The target is Stage V sporulation protein G from Eubacteriales, possibly a single domain of it.

Target sequence: MEITNIKVRPVEGMPRLKAYASIVLDNQLAINDMMVIQTDHGLCVEFPKTKRVKKAGWELVAPLNRKTRYGMQTQILEAYRSTTENKIA

Starting minibinder sequence: SRRKRRKVRKLSSAIKELERLKKRASRDVAHLIDFAIDRLEDAIEYINEDDPDYAEIDALINEARSAANSARRNPDQMFLVGIAVDIQ

In silico complex, binder last:
Amino acid sequence: MEITNIKVRPVEGMPRLKAYASIVLDNQLAINDMMVIQTDHGLCVEFPKTKRVKKAGWELVAPLNRKTRYGMQTQILEAYRSTTENKIA
Amino acid sequence: SRRKRRKVRKLSSAIKELERLKKRASRDVAHLIDFAIDRLEDAIEYINEDDPDYAEIDALINEARSAANSARRNPDQMFLVGIAVDIQ
Repeated sequence: MEITNIKVRPVEGMPRLKAYASIVLDNQLAINDMMVIQTDHGLCVEFPKTKRVKKAGWELVAPLNRKTRYGMQTQILEAYRSTTENKIA
Repeated sequence: SRRKRRKVRKLSSAIKELERLKKRASRDVAHLIDFAIDRLEDAIEYINEDDPDYAEIDALINEARSAANSARRNPDQMFLVGIAVDIQ
């Protein structure tokens, strides 16, 4: 399973929400409403949730292991950085 | 406690203002407003815990204030589509 496309939409004027993101897996499945969030420990990716699944401690769509989650997060954050240009100024 | 009640009123007022702004907002701005409301609802849950992190609660309020400011400045933001991928 691999990410075959990533779209990132930067958000301005928000202290923590930096972007929305969408991905396509194997040219066959899209996941929308992902978010790039600034935390005290750096940027991370939030996977989609409804209010109901969030209350249960779940994600609506979730990687099933840390390797998959980290790999997906790394690729999405790389796309975000490329989209937002250099952070020098 | 008096401190908790004051914070809950502040959070509830912020949610009401965001809901008011959302009624006139475009789809893209409404999506941003929904994010802010979700974070304020988290803050209400956090304030009801035994030892609330008030710095975090204030940060969530600031996030919501930023969303409201964006809604007032850019009511017709043009950036969000429901499906992220155009295949060419």

All structures and binding outcomes here are computed predictions, and none has been measured in an experiment.

The first design combines E63→W and G82→S. In the binder's third helix, E63 lies against target M14, P15 and R16 and hydrogen-bonds to the backbone of R16 and L17, while loop residue G82 has no stable contact. Against the starting design, the pair likely loses on binding by a wide margin. No reliable complex emerges. A bulky indole may fit poorly where a carboxylate meets the target loop, though G82→S could also contribute.

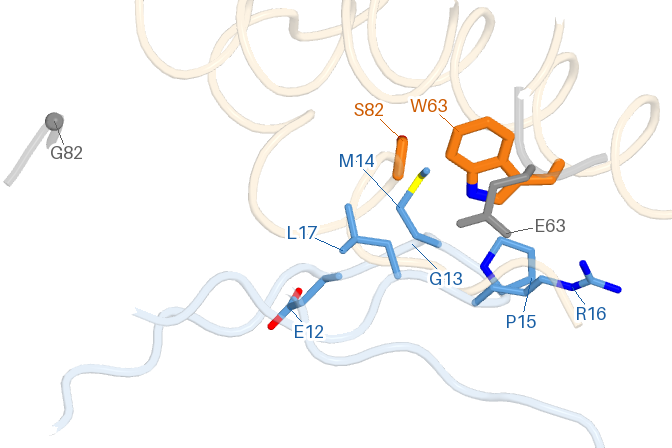
E63→W and G82→S laid onto the earlier pose near target E12 to L17, with old side chains gray, new ones orange and target residues blue. The close-ups each come from a single predicted structure, whose polar contacts are dashed; the text follows the consensus of the predictions, so the two can differ.

The edit L32→S changes a second-helix leucine that rests against target M14. Our model suggests that it severely hinders recognition of the target. The binder can no longer be placed with confidence. Serine is small and polar, so it probably removes nonpolar cover from the methionine, and it may also weaken the helix.

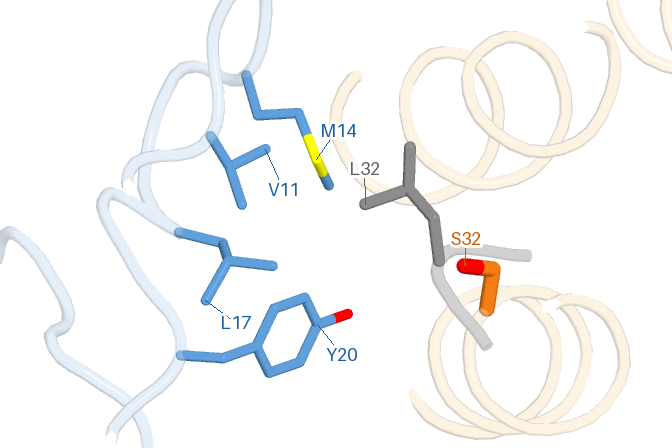
L32→S with target V11, M14, L17 and Y20.

The next design pairs A67→T with A84→I. Binder A67, in the third helix, also touches target M14, and loop residue A84 grazes target S22 and N32. The pair is likely a major setback, and the predicted binding mode becomes uncertain. Both edits add branched bulk. Crowding beside M14 is plausible, but the two effects cannot be separated.

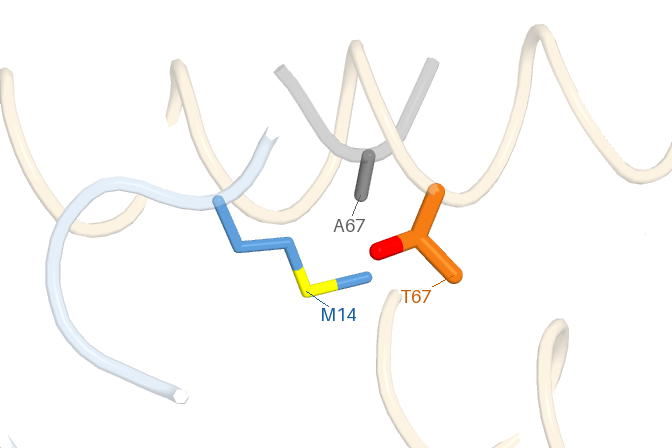
A67→T beside target M14.

The edits E63→A and A67→L alter the glutamate that meets the target's M14 to L17 loop and the alanine one turn away that touches M14. Together they are predicted to compromise affinity severely. The model settles on no dependable arrangement. Alanine lacks the carboxylate and leucine needs more room than a methyl group, so lost polar contacts, crowding or both may be responsible.

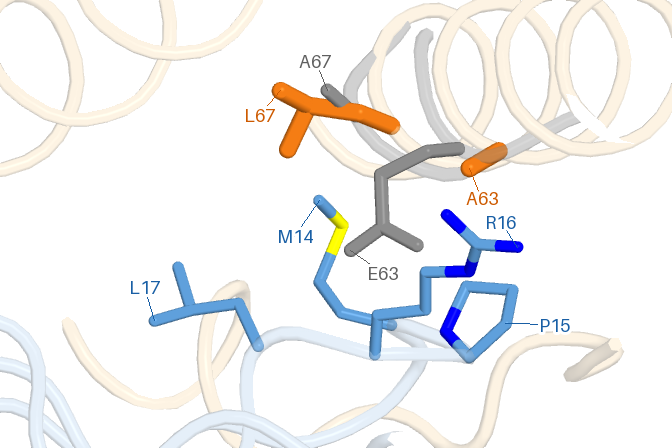
E63→A and A67→L laid onto the earlier pose, with target M14, P15, R16 and L17.

Another design carries R39→K and V85→S. In the second helix, R39 forms a salt bridge with target E46 but sits near the like charge of target K54, while loop residue V85 contacts target V24. With these edits, the complex is expected to form far less readily, and its geometry is unresolved. Lysine keeps the charge but offers fewer hydrogen bonds than arginine, and serine gives up a nonpolar contact. Either change could matter.

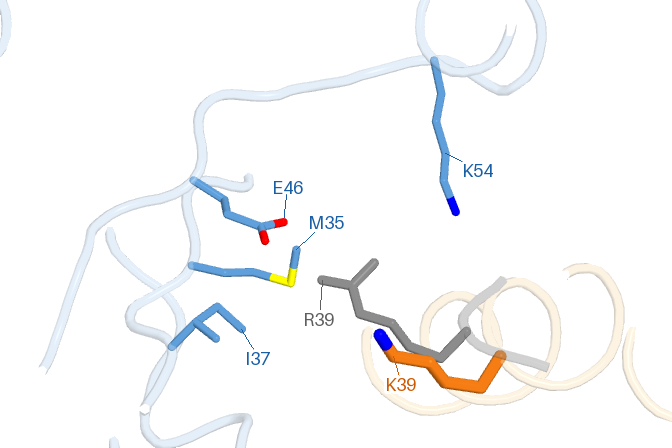
R39→K with target M35, I37, E46 and K54.

The edits F35→I and S66→Y come next. Binder F35, in the second helix, lies against target M14, L17, M35 and I37, and S66, in the third, touches target M14 and P15. Against the starting design, still the best design so far, the pair likely loses heavily on binding. No trustworthy placement is found. The edits take a ring away from a hydrophobic patch and add one where a small residue sat, and either may spoil the fit.

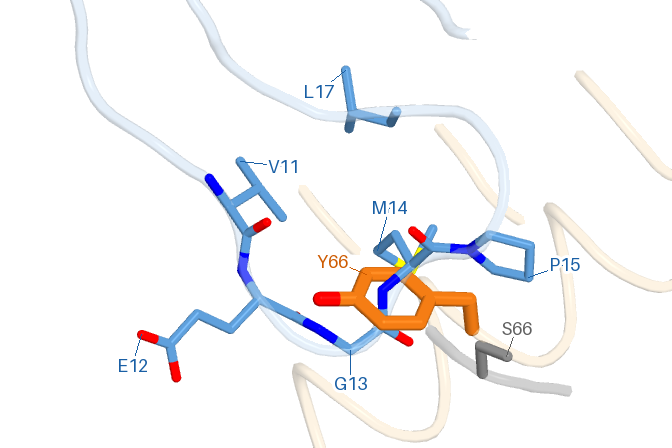
F35→I and S66→Y laid onto the earlier pose, with S66→Y shown near target V11 to P15 and L17.

The edit E45→I replaces a second-helix glutamate that only brushes target K55. Our model suggests that it greatly hinders recognition of the target, leaving no well-defined complex. So faint a contact does not explain the loss, although removing negative charge near the target's lysines may play a part.

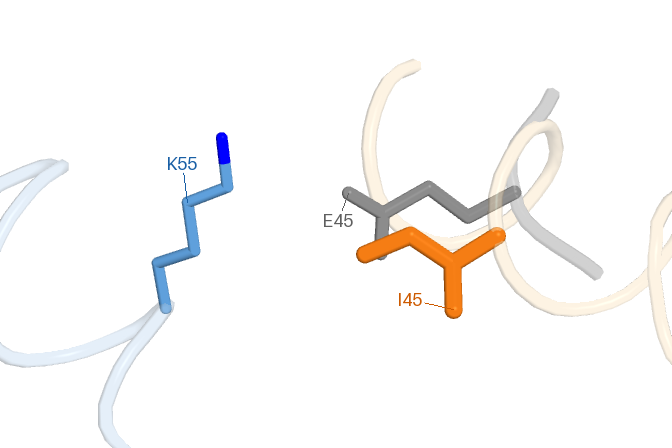
E45→I near target K55.

The edit N62→D puts a charge on a third-helix residue in marginal contact with target P15. It is likely a setback. The aspartate remains just at the edge of P15, but elsewhere binder H31 loses its hydrogen bond to target D33 and binder R39 loses its salt bridge with target E46. This suggests a small shift in how the binder sits, which the local contacts do not explain.

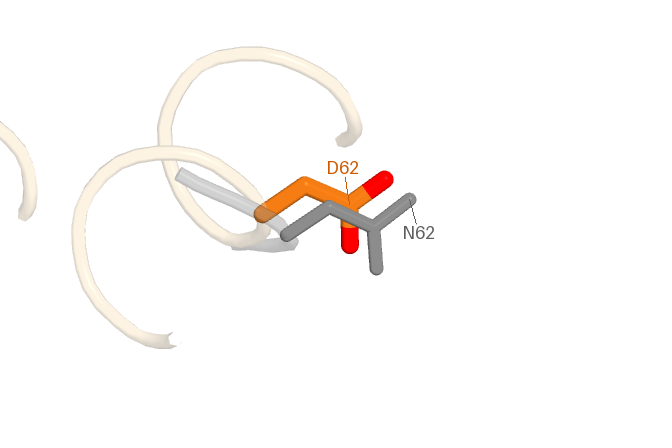
N62→D, with no target residue near enough to be drawn.

The following design joins D42→K and V81→Y. Binder D42, in the second helix, forms a salt bridge with target K54, whereas loop residue V81 has no lasting contact. The pair is predicted to compromise affinity sharply. The model cannot dock the binder convincingly. Turning an attraction to K54 into a repulsion is a reasonable explanation, though the added tyrosine cannot be ruled out.

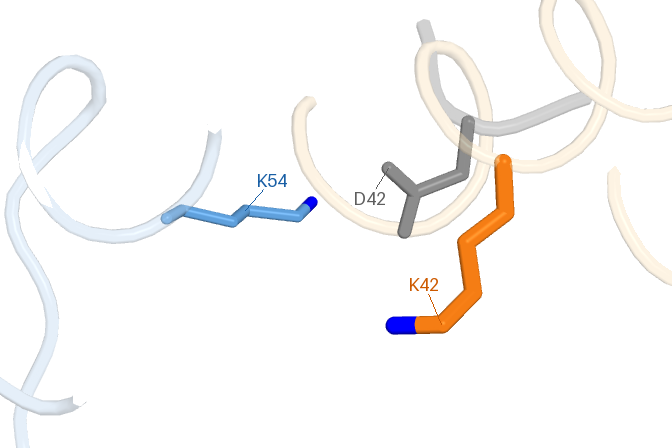
D42→K beside target K54.

The edits H31→Q and S70→N fall on the second and third helices, respectively. Binder H31 rests against target Y20 and hydrogen-bonds to target D33, while S70 makes only glancing contact with target E12. With both edits, the complex is expected to form much more readily. Q31 keeps the Y20 and D33 contacts and adds a hydrogen bond to target R9. N70 hydrogen-bonds to the backbone of E12, and binder D28 gains a salt bridge with R9.

An amide can donate and accept hydrogen bonds at once, which probably suits a site between acidic D33 and basic R9. Asparagine also reaches farther than serine toward the E12 backbone. Neither edit can be credited alone, and both are carried forward in what is now the best design so far.

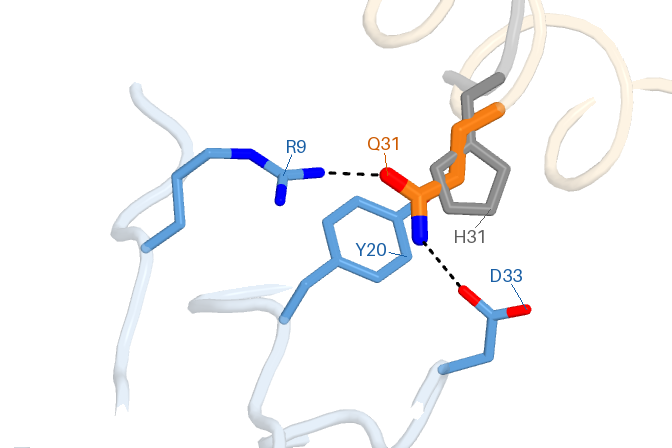
H31→Q with target R9, Y20 and D33.

On this background, Y46→E is combined with E63→D. Binder Y46, in the second helix, has no persistent target contact, and E63 still touches target M14, P15 and R16 and bonds to the loop's backbone. Against the best design so far, the pair likely ties on binding. The new glutamate at 46 also stays clear of the target. D63 gives up the backbone hydrogen bonds and the M14 and P15 contacts, but lies against R16 and forms a salt bridge with it, which may compensate. Neither edit is kept.

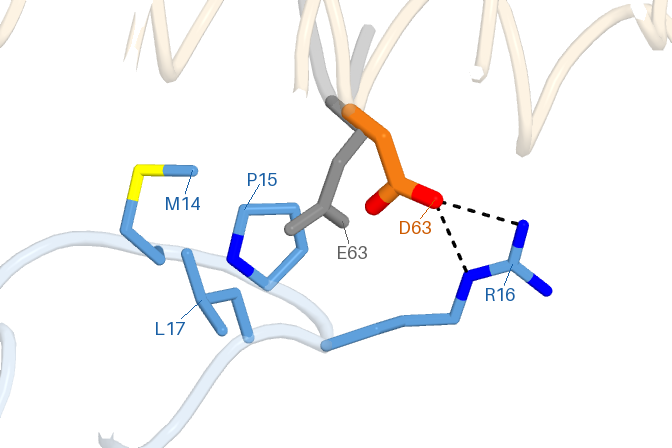
E63→D, from the paired design, with target M14, P15, R16 and L17.

The next design makes E63→D alone, shortening the side chain that reaches the same target loop. Our model suggests that it has little net effect on recognition of the target. Aspartate again contacts R16 and pairs with its charge. The backbone hydrogen bonds therefore seem replaceable when an acid can engage R16 instead, and Y46→E appears to have added little. E63 is retained.

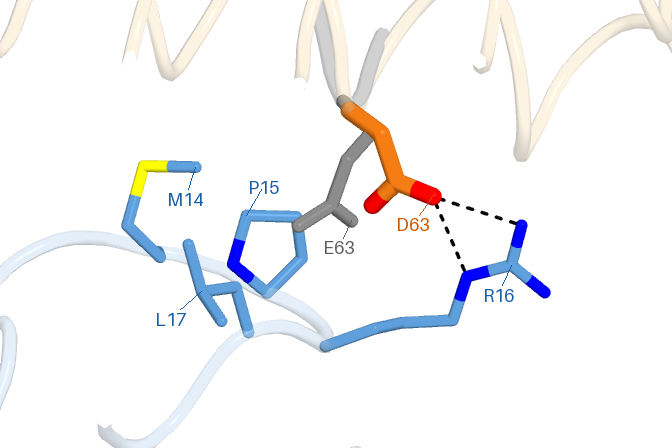
E63→D alone, with target M14, P15, R16 and L17.

The edit E63→P replaces that glutamate, and its bonds to the backbone of target R16 and L17, with a cyclic side chain. It is likely a severe setback, and the binder's position becomes indeterminate. Proline has no carboxylate and tends to disrupt a helix. Together with the tryptophan and alanine designs, each of which has a second edit, this suggests that the position needs an acid.

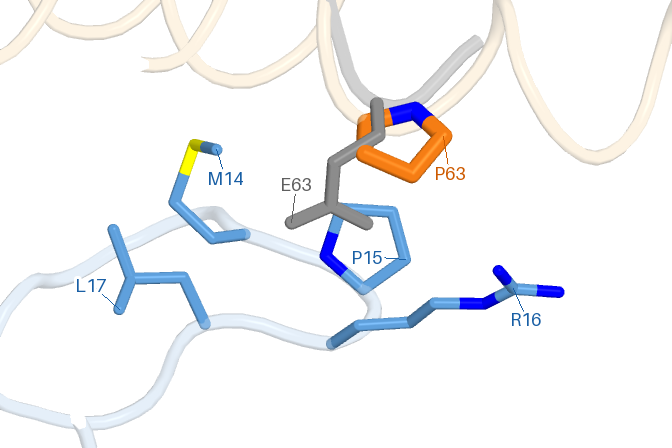
E63→P laid onto the earlier pose, with target M14, P15, R16 and L17.

The edit F35→I is now made alone. In the best design so far, binder F35 contacts target M14, L17 and M35. The edit is predicted to compromise affinity drastically, and no credible complex results. Hydrophobicity alone appears insufficient, probably because the shorter, branched isoleucine cannot span these residues as a flat ring does. This edit could by itself account for the earlier loss alongside S66→Y.

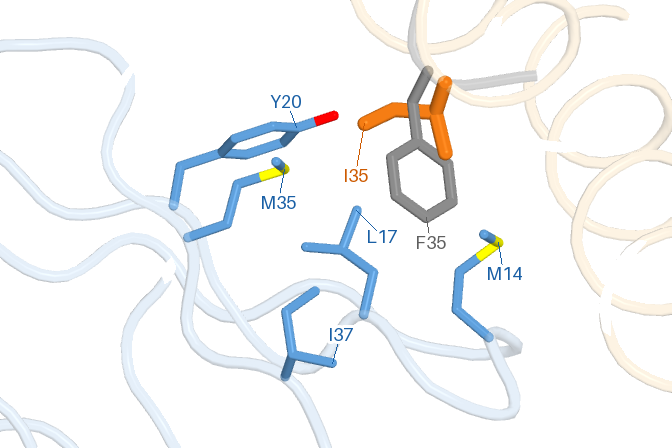
F35→I with target M14, L17, Y20, M35 and I37.

Another design pairs R39→Y with A59→D. Binder R39 bridges to target E46 near target K54, and A59, in the third helix, lightly touches target R16. With these edits, the complex is expected to form far less readily. The prediction offers no firm placement. Tyrosine removes the salt bridge and aspartate may be awkward in a space that held alanine, but the cause cannot be assigned.

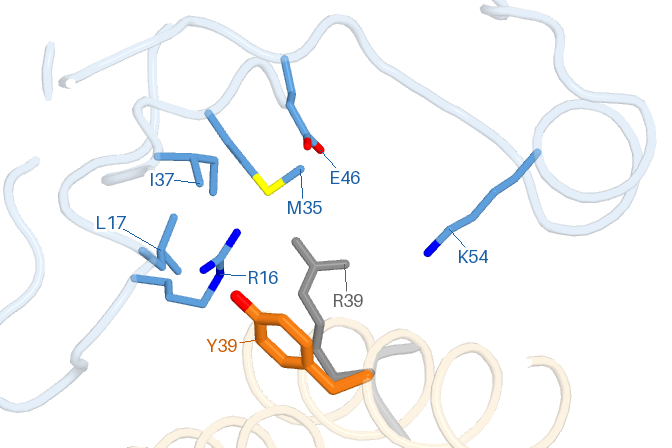
R39→Y with target R16, L17, M35, I37, E46 and K54.

The edit F35→Y adds a hydroxyl to the binder ring that covers target M14, L17 and M35. Against the best design so far, it likely wins on binding. Tyrosine keeps all three contacts, consistent with a preference for an aromatic side chain. The contacts do not explain the gain, since no new hydrogen bond appears and the salt bridges from binder D38 to target K54 and from binder R39 to target E46 are lost. The edit is carried forward.

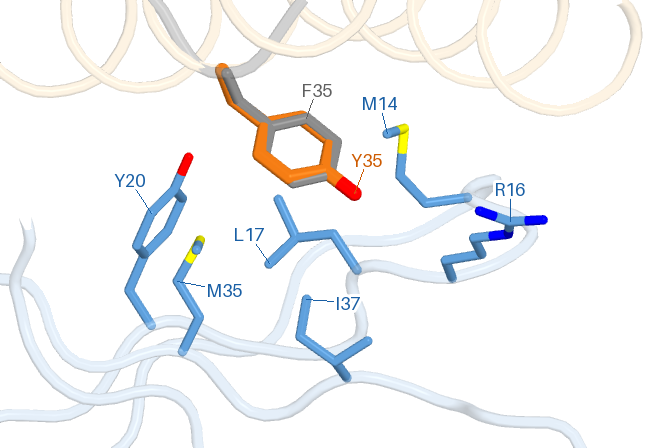
F35→Y with target M14, R16, L17, Y20, M35 and I37.

The edits R39→M and N70→D are made on the tyrosine design. Binder R39 now merely sits near the like charge of target K54, and N70 hydrogen-bonds to the backbone of target E12. Our model suggests that the pair strongly hinders recognition of the target. M39 has no consistent contact, and D70 loses the hydrogen bond and only skims target V11 and E12. Binder D38 regains its salt bridge with K54, while binder E63 loses contact with target P15. Aspartate lacks the amide donor and may be repelled by E12, but the loss of arginine could also contribute.

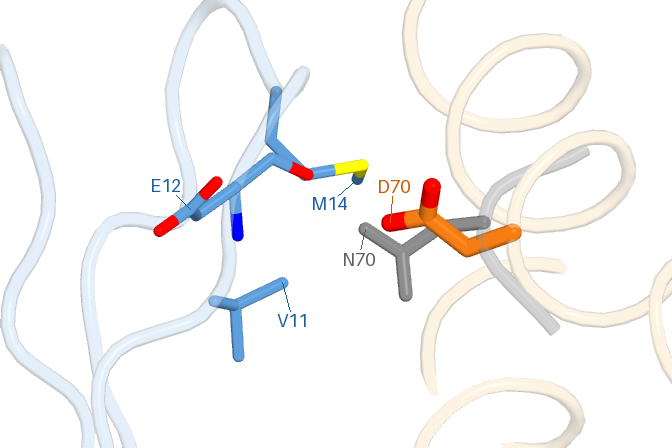
N70→D with target V11, E12 and M14.

The best design overall carries H31→Q, F35→Y and S70→N. It has a confidently modelled interface and is predicted to bind far better than the starting design.

Final sequence: SRRKRRKVRKLSSAIKELERLKKRASRDVAQLIDYAIDRLEDAIEYINEDDPDYAEIDALINEARSAANNARRNPDQMFLVGIAVDIQ

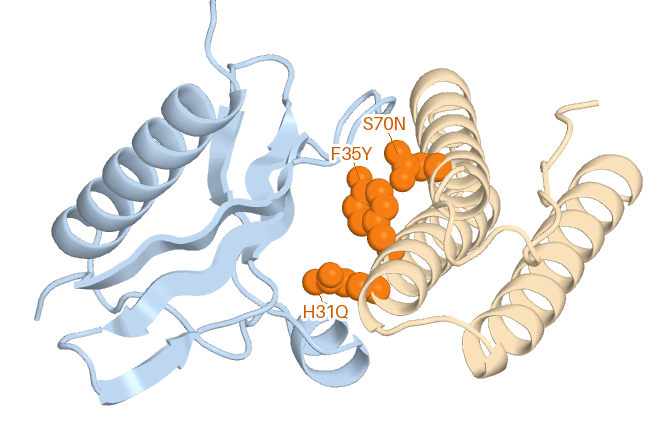
The final complex, with the target pale blue, the binder pale orange and side chains that differ from the start as orange spheres.

For this target, the predictions favor a nonpolar cluster around M14. That means an aromatic ring at binder position 35, preferably tyrosine, over target M14, L17 and M35, with leucine retained at 32. Small residues at 66 and 67 also appear suitable, although larger ones were tried only in pairs.

Around that cluster, the predictions favor an acid at binder 63 facing target R16, and the combination of glutamine at 31, between target R9 and D33, with asparagine at 70, against the E12 backbone. Binder acids also meet the target's basic residues, with D28 at R9, E41 at K51, D42 at K54 and E56 at R16.

The single edits to avoid are serine at 32, isoleucine at 35 or 45, aspartate at 62 and proline at 63. Evidence from paired edits also argues, less firmly, against lysine at 42, aspartate at 70 and replacing R39.